Mutating a nanobody against a cupin domain

A lysine on a surface loop is the landmark of this site on the (S)-ureidoglycine aminohydrolase cupin domain-containing protein from Alphaproteobacteria. It offers a binder both a positive charge and a hydrocarbon stem to lie against. Here a series of nanobody (VHH) variants is ranked against that site. All structures and binding changes are computed predictions, not measurements.

Target sequence: MSNQTITRIDQNVPVIESDISSEKLVSGNAATKLWNAFSDSTEQFHVGQWSSEPCKLNVSYSENELCVLVEGTATIENQDGESWTYSEGDAFIIPAGFIGTWESVTAVRKIYAAFELA

Starting nanobody: EVQLVESGGGLVQPGGSLRLSCAASGFNFEYYAMSWVRQAPGKGLEWVATIFPNGDIAYYVDSVKGRFTISRDNAKKSLYLQMNSLRAEDTAVYYCARESPGHWFGYLPEGVKHRGQGTLVTVSS

In silico complex, binder last:
């Protein structure tokens, strides 16, 4: 059996769109899209792209997530009011246990790689 | 393995109340936002409510605000939904779900792929 192939991270996989409730939405419209290109056999490692229109979302991360912004500007804020702003070309880690907000200051698109603990 | 077992469903008259429970095992329950989603007969999944890991933040779909309360007990690894003032349109199978990573909260079905077998709530006179 030969199942070792290379996966391009693009938008050629089925898109998943969100109807996020207004309560998760701090501001703006939560029109988001997800293209999950790869999940490993343990379902712990996930890689794909995510996009949103300008909005601010309450977020909780149960996994370590690498984010690489390919379009737009985002500001992440923790519950203590500390914030970090990233733009196109920046890469950052949101660690497991993070609770706060993600603001898409502009429309954004990111490549993500997420690892959930077993 | 991740296991989620819902209970507490049943037949109730309009205006009545039910309390749903979900027993979780096989993962670090306290690290995850948890949700209730429901599926009415012949319909797709509908997100109902989400509660963040520490219990301080909860969200509800507009149609249930003021009537439903989501809660959790991290020591008991349990999730709850108190449903008051039930209406016929609340009739559905209710699922306890572990939220998927990141700001994908509320995505269906991929955002709630870890869910139980459900508990049926029927609201009928």
């Amino acid at each position: 059996m030969s199942n070792q192939t290379i996966t391009r991270i693009d938008q050629n996989v089925p898109v998943i769109e969100s109807d996020i409730s207004s309560e998760k939405l701090v501001s703006g419209n939560a029109a988001t899209k997800l293209w999950n290109a790869f999940s490993d056999s343990t379902e712990q490692f996930h890689v794909g792209q995510w996009s949103s229109e300008p909005c601010k979302l309450n977020v909780s991360y149960s996994e370590n997530e690498l984010c690489v912004l390919v379009e737009g500007t985002a500001t992440i804020e923790n519950q203590d009011g500390e914030s970090w702003t990233y733009s196109e070309g920046d890469a950052f880690i949101i660690p497991a246990g993070f609770i706060g907000t993600w603001e898409s200051v502009t429309a954004v698109r990111k490549i993500y790689a997420a690892f959930e603990l077993a | 393995e991740v296991q989620l077992v819902e209970s507490g469903g049943g037949l109730v008259q309009p205006g009545g109340s039910l309390r749903l429970s979900c027993a979780a095992s096989g993962f670090n329950f306290e690290y995850y936002a948890m949700s209730w989603v429901r599926q009415a007969p012949g319909k797709g999944l509908e997100w109902v409510a989400t509660i963040f890991p520490n219990g301080d933040i909860a969200y509800y779909v507009d149609s249930v605000k003021g009537r439903f309360t989501i809660s959790r007990d991290n020591a008991k690894k349990s999730l709850y939904l108190q449903m008051n003032s039930l209406r016929a349109e609340d009739t559905a199978v209710y699922y306890c779900a572990r939220e998927s990573p990141g700001h994908w909260f509320g995505y269906l079905p991929e955002g709630v792929k870890h869910r139980g077998q459900g508990t049926l709530v029927t609201v009928s006179s």

Residues are numbered sequentially along each chain, not by an antibody scheme. In the starting model, the target's lysine, Lys24, forms a salt bridge with binder Glu99 and touches binder Thr50, Tyr59 and Phe105. Of the nanobody's binding loops, CDR2 lays Phe52 across target Asn58, Val59, Ser60 and Ile99, CDR1 meets target Ser62, and CDR3 reaches target Glu63 and Glu116. Each design is made from, and compared with, the best so far, called the template.

Design 1. When Tyr31→Phe/Gly106→Lys is applied, predicted binding persists about unchanged. In CDR1, Tyr31 only grazes target Ser62, while phenylalanine, the same ring without its hydroxyl, rests against target Leu117. In CDR3, position 106 trades a marginal contact with target Lys24 for equally faint ones with Ile16 and Ser18, so the added charge finds no partner. The template stays as it is.

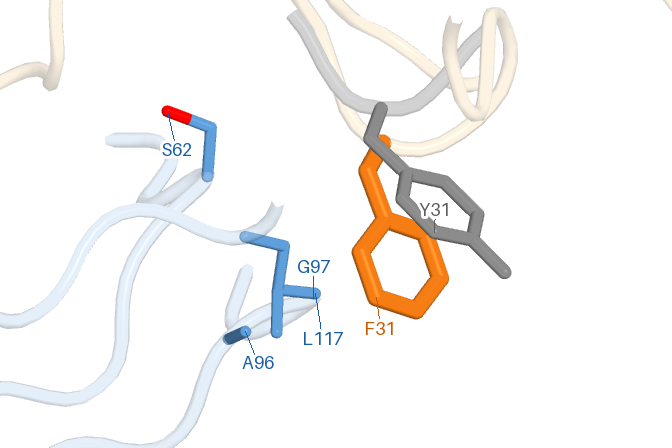
Tyr31→Phe, with the old side chain in gray, the new one in orange, and target Ser62, Ala96, Gly97 and Leu117 in blue. In every panel, a dashed line is a polar contact in that particular model; the text counts only contacts that most of the models share.

Design 2. As a result of Tyr59→Lys/His103→Glu, much predicted affinity is lost. Tyr59 in CDR2 lies against target Glu23 and Lys24 and hydrogen-bonds to Asn58, while His103 in CDR3 lightly touches a patch that includes target Glu65. The variant cannot be placed reliably. Each mutation may bring like charges together, but their effects cannot be separated, and neither is kept.

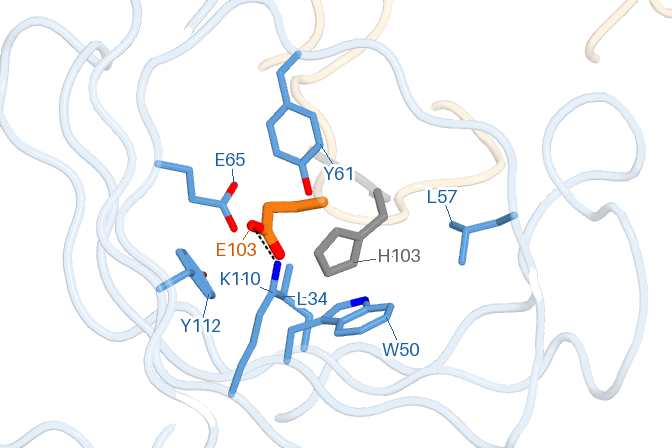
His103→Glu, with target residues including Trp50, Tyr61, Glu65 and Lys110.

Design 3. For Pro101→Lys/Tyr107→Phe, the computed verdict is neutral. Both lie in CDR3. Position 101 leaves target Glu63 and Glu116 for His46. Position 107, without its hydroxyl, gives up a hydrogen bond to target Thr32 and moves from Ser18 to Ser21 and Lys24. Binder Tyr32 gains a hydrogen bond to target Glu116. The exchanges appear to cancel, and the template stands.

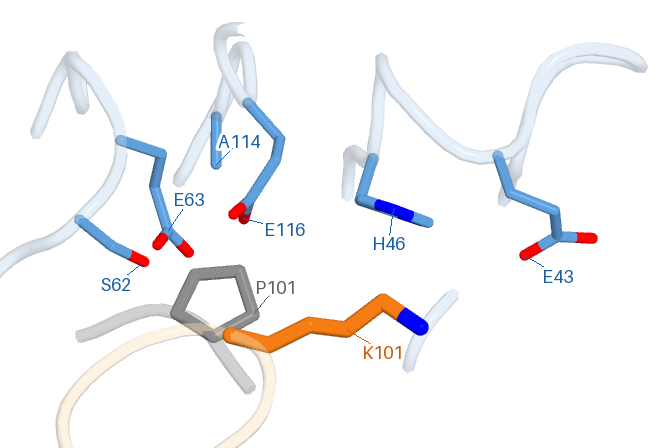
Pro101→Lys, with target residues including His46, Glu63 and Glu116.

Design 4. With Tyr31→Thr/Gly106→Glu applied, binding is predicted to weaken. The original CDR1 and CDR3 residues only brush target Ser62 and Lys24, respectively, and the variant has no dependable pose, so contacts do not explain the loss. Comparison with design 1 suggests a cost in losing the ring at 31, adding an acid at 106, or both. The pair is dropped.

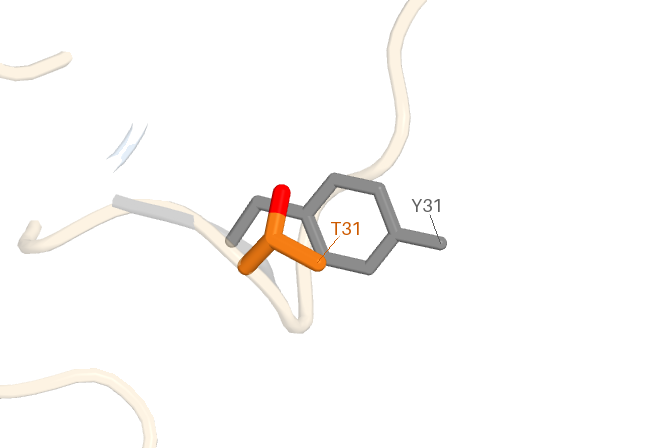
Tyr31→Thr, with no target residue close enough to be drawn.

Design 5. As a result of Gly102→Lys/His103→Leu, predicted affinity is neither gained nor lost. These CDR3 mutations shift the pose. The backbone hydrogen bond from Gly102 to target Glu63 gives way to lysine packing against target His46, and Leu103 only skims target Lys24. Binder Phe105 gains target Trp50 as binder Trp104 loses target Leu34. The loop seems to find an equivalent arrangement, and the template is retained.

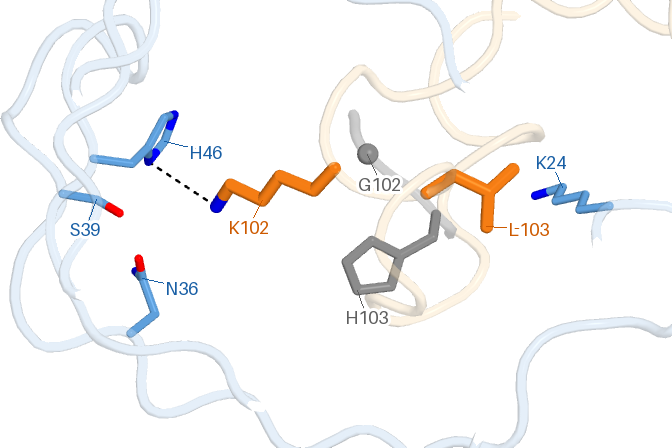
Gly102→Lys/His103→Leu, with the old binder laid onto the new pose beside target Lys24, Asn36, Ser39 and His46.

Design 6. For Leu108→Phe, the predicted effect is neutral. This CDR3 leucine scarcely reaches target Ile16, and the larger ring makes no lasting contact. Added hydrophobic surface presumably earns nothing unless it is buried, and the template keeps its leucine.

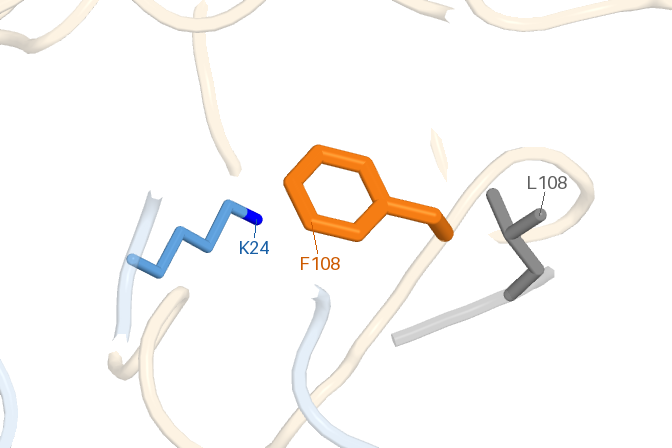
Leu108→Phe, shown with target Lys24.

Design 7. When Leu108→Val is applied, binding is expected to stay about the same. The shorter side chain loses the faint contact with target Ile16, while binder Tyr32 gains a hydrogen bond to target Glu116. With both larger and smaller residues tolerated, position 108 looks peripheral. Valine is not adopted.

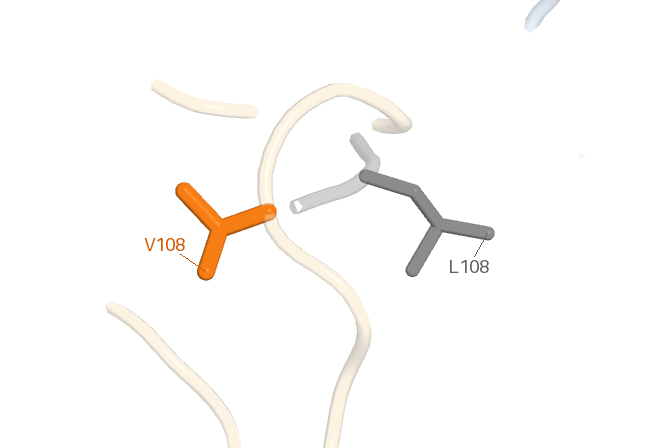
Leu108→Val, with no target residue near enough to appear.

Design 8. As a result of Phe52→Asn/Tyr59→Arg, predicted affinity falls sharply. CDR2 loses the ring that covers target Val59 and Ile99 as well as the ring beside target Lys24, and no trustworthy pose remains. A small amide is probably a poor substitute on the nonpolar patch, and arginine may repel the lysine. Either could account for the loss, and both are discarded.

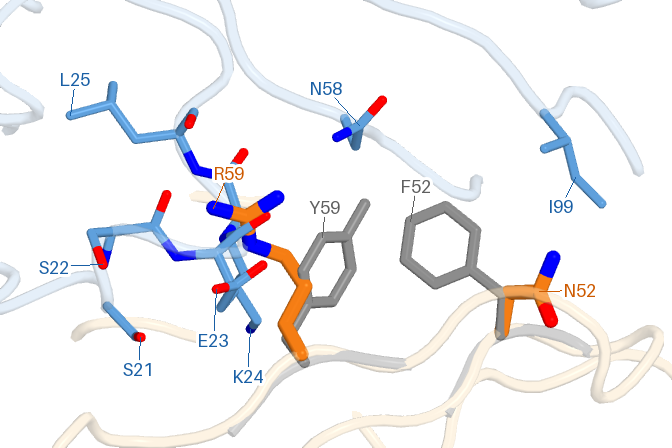
Phe52→Asn/Tyr59→Arg laid onto the earlier design's pose, with target residues including Glu23, Lys24, Asn58 and Ile99.

Design 9. For Phe52→Met, the computed verdict is a large loss. This single mutation isolates the CDR2 ring that spans target Asn58, Val59, Ser60 and Ile99, and without it the nanobody's placement becomes uncertain. Methionine is also hydrophobic, so the patch seems to need the broad, rigid face of a ring. Phe52 stays.

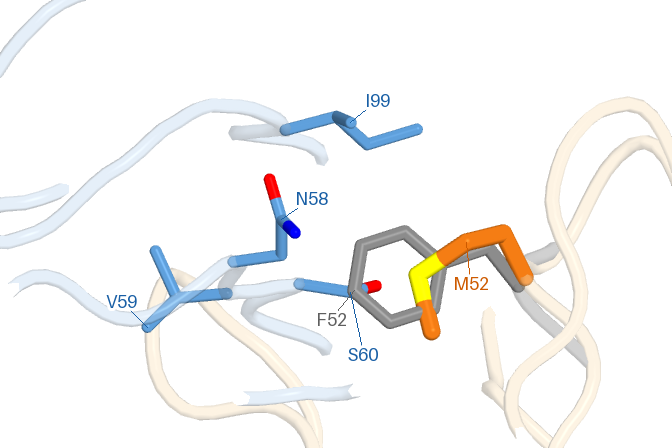
Phe52→Met laid onto the earlier design's pose, with target Asn58, Val59, Ser60 and Ile99.

Design 10. When Thr50→Val/Phe105→Ser is applied, modelled binding weakens. Thr50 in CDR2 and Phe105 in CDR3 both lean on target Lys24, and the ring also meets target Val59. Valine removes a hydroxyl at similar size, whereas serine removes a large nonpolar surface. Lost packing is plausible, but with paired mutations and no reliable pose the cause remains open. The template is unchanged.

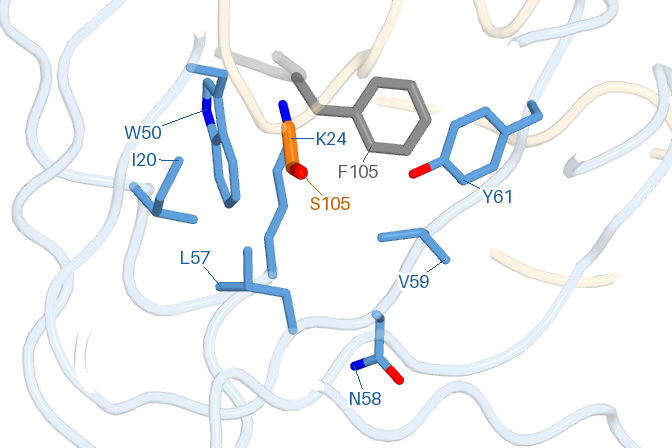
Phe105→Ser, with target residues including Lys24, Trp50, Val59 and Tyr61.

Design 11. As a result of Tyr59→Glu/Pro101→Leu, much predicted affinity is gained. The pose shifts, and position 59 in CDR2 exchanges its hydrogen bond to target Asn58 for one to Ser21, despite lying near the like charge of target Glu23. In CDR3, Leu101 keeps contact with target Glu63 and trades Glu116 for His46. Binder Phe52 now reaches target Lys24, and binder Ser100 hydrogen-bonds to target Glu116, although binder Arg98 and Gly102 lose their polar links. Removing proline may let the loop settle differently, but this design cannot divide the credit. Both mutations enter the template.

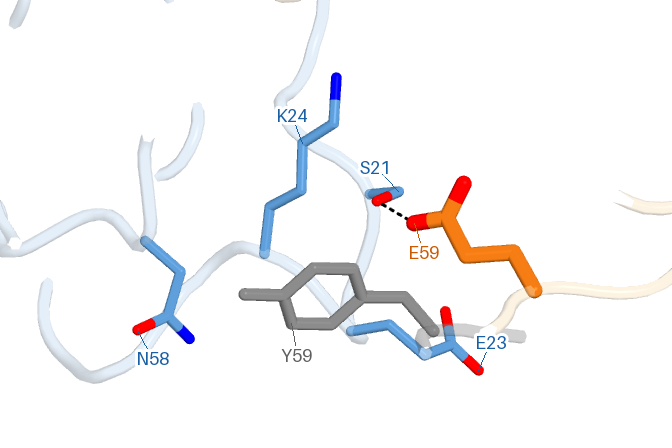
Tyr59→Glu, with target Ser21, Glu23, Lys24 and Asn58.

Design 12. For Ala33→Glu, the computed verdict is a large gain. Alanine at this CDR1 position has no consistent contact, whereas glutamate forms a salt bridge with target Lys24 and a hydrogen bond to target Ser60. Binder Phe52 also picks up target Ile99. The likely benefit is that a longer, complementary side chain reaches polar partners without giving up any contact of its own. Glu33 joins the template.

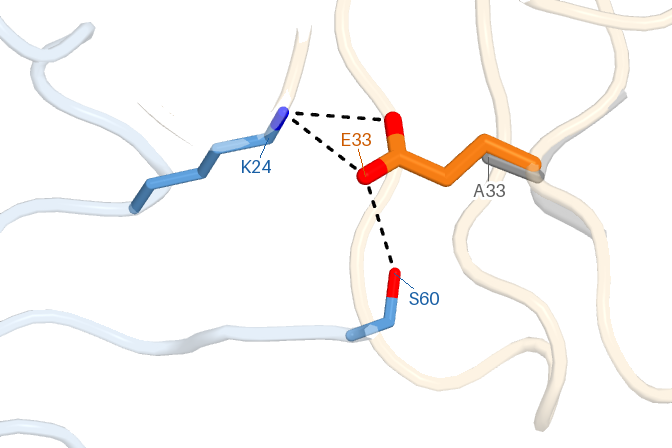
Ala33→Glu, with target Lys24 and Ser60.

Design 13. When Tyr31→Leu is applied, binding is predicted to weaken. In the current template, this CDR1 tyrosine lies on target Ala96 and Gly97, whereas leucine only grazes target Tyr61, Ser62 and Gly97. A flat ring probably covers such small residues better than a branched chain does. A new hydrogen bond from binder His103 to target Glu63 apparently fails to compensate, and Tyr31 remains.

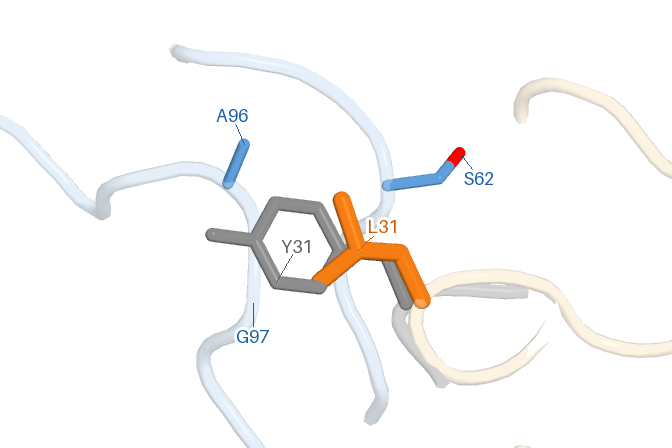
Tyr31→Leu, with target Ser62, Ala96 and Gly97.

Design 14. As a result of Phe105→Trp, predicted affinity hardly moves. Phe105 in CDR3 has no stable contact in this template, and the larger indole reaches target Ile16, Leu34 and Asn36. However, neighbouring binder Trp104 loses its hydrogen bond to target Glu65 and its packing against Lys110. One residue's gain seems to be its neighbour's loss, and the mutation is not kept.

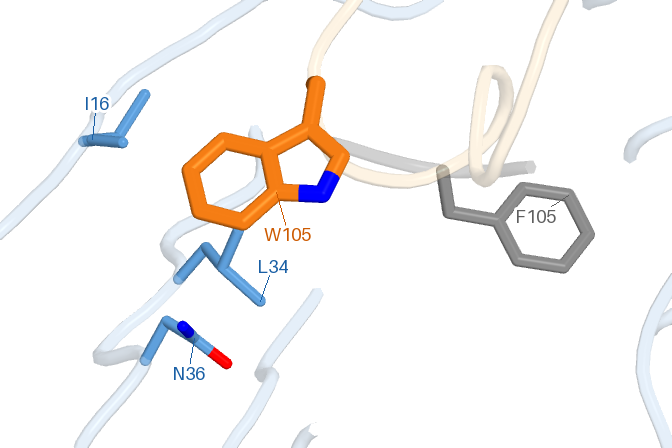
Phe105→Trp, with the old binder laid onto the new pose beside target Ile16, Leu34 and Asn36.

Design 15. For Leu101→Phe/Phe105→Leu, the predicted verdict is neutral. Where Leu101 touches target His46 and Glu63, phenylalanine meets His46, Tyr112 and Ala114, and its backbone hydrogen-bonds to target Glu116. Leu105 finds target Asn36. Binder Trp104 again loses its hold on target Glu65, which may offset these additions along CDR3. The template stands.

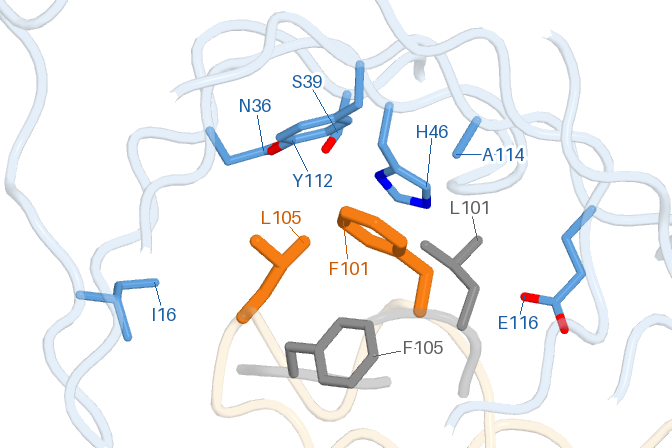
Leu101→Phe/Phe105→Leu, with target residues including Asn36, His46, Tyr112, Ala114 and Glu116.

Design 16. With Tyr31→Val/Phe52→Ile applied, binding is expected to weaken greatly. Val31 in CDR1 keeps target Gly97 and trades Ala96 for Ser62. In CDR2, the broad footprint of Phe52 shrinks to glancing contacts with target Lys24 and Ser60, and binder Trp104 comes away from target Trp50 and Glu65. Designs 9 and 13 suggest that both lost rings contribute. Neither mutation is carried forward.

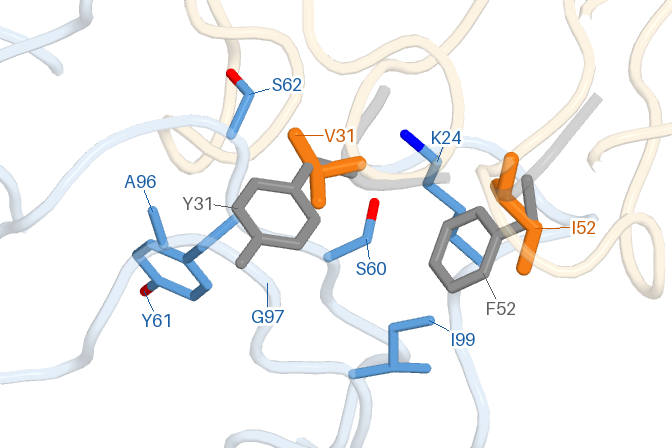
Tyr31→Val/Phe52→Ile, with target residues including Lys24, Ser60, Ser62, Gly97 and Ile99.

Design 17. As a result of Glu59→Tyr, predicted affinity is lost. In this template, the CDR2 glutamate hydrogen-bonds to target Ser21 and forms a salt bridge with Lys24. The restored tyrosine lies against target Glu23 and Lys24 but makes neither polar link. Target Glu23 also loses binder Ile57, though it gains a salt bridge with binder Lys65. The reversal isolates a benefit of Glu59, plausibly its charge, which fits the losses in designs carrying lysine or arginine here. Glu59 stays.

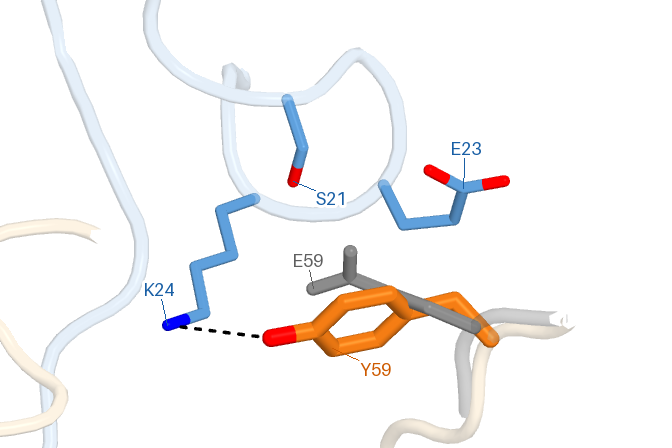
Glu59→Tyr, with target Ser21, Glu23 and Lys24.

Design 18. For Leu101→Phe/Trp104→Leu, the computed verdict is a gain. In CDR3, Phe101 retains target His46 and Glu63 and adds Gln44, Ala114 and Glu116. Leu104 keeps target Trp50 and meets Tyr112, but cannot make tryptophan's hydrogen bonds to target Glu63 and Glu65. Binder His103 now bonds to that same Glu63. Since Phe101 brings no net gain in design 15, a smaller residue at 104 may help accommodate the ring, although neither mutation is tested alone. Both enter the template.

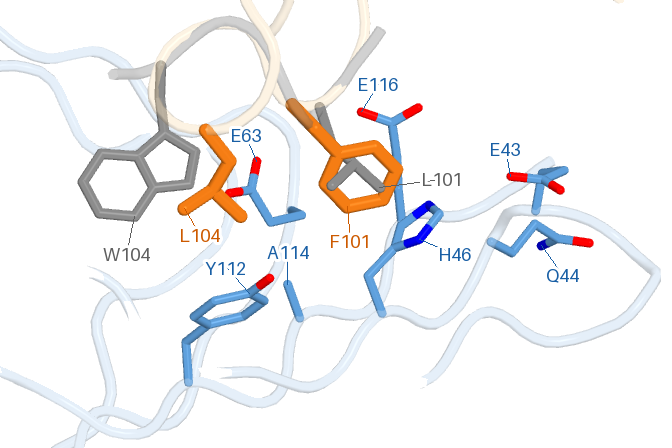
Leu101→Phe/Trp104→Leu, with target residues including Gln44, His46, Glu63, Tyr112, Ala114 and Glu116.

Design 18 is the best of the series. It differs from the start by Ala33→Glu/Tyr59→Glu/Pro101→Phe/Trp104→Leu and is predicted to bind far better, through a confidently modelled interface.

Final nanobody: EVQLVESGGGLVQPGGSLRLSCAASGFNFEYYEMSWVRQAPGKGLEWVATIFPNGDIAEYVDSVKGRFTISRDNAKKSLYLQMNSLRAEDTAVYYCARESFGHLFGYLPEGVKHRGQGTLVTVSS

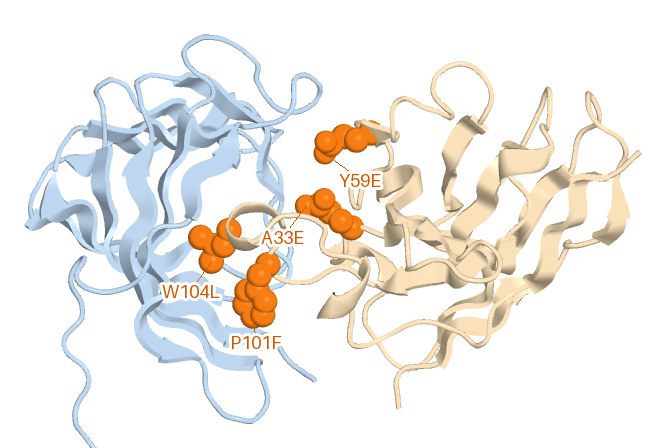
The whole final complex, with the target in pale blue, the binder in pale orange, and side chains that differ from the start as orange spheres.

The predictions favor a binder that meets target Lys24 with negative charge. Binder Glu33 and Glu59 both form salt bridges with it, while hydrogen-bonding to target Ser60 and Ser21, respectively. They also favor aromatic rings, above all binder Phe52 across target Asn58, Val59, Ser60 and Ile99, and also binder Tyr31 over target Ala96 and Gly97.

In CDR3, the preferred combination is phenylalanine at 101, against target His46 and Ala114, with leucine at 104, against target Trp50 and Tyr112. Around that pair, binder Arg98, Ser100 and His103 supply polar partners for target Glu116, Glu63 and Glu65. Binder position 105 tolerates several large nonpolar side chains, and changes at 108 make little difference.

The predictions argue against replacing the binder's rings at 52 or 31 with nonaromatic side chains, even hydrophobic ones. Less certainly, because the evidence comes from paired mutations, they also argue against a positive charge at 59, an acid at 103 or 106, and a small polar residue at 105.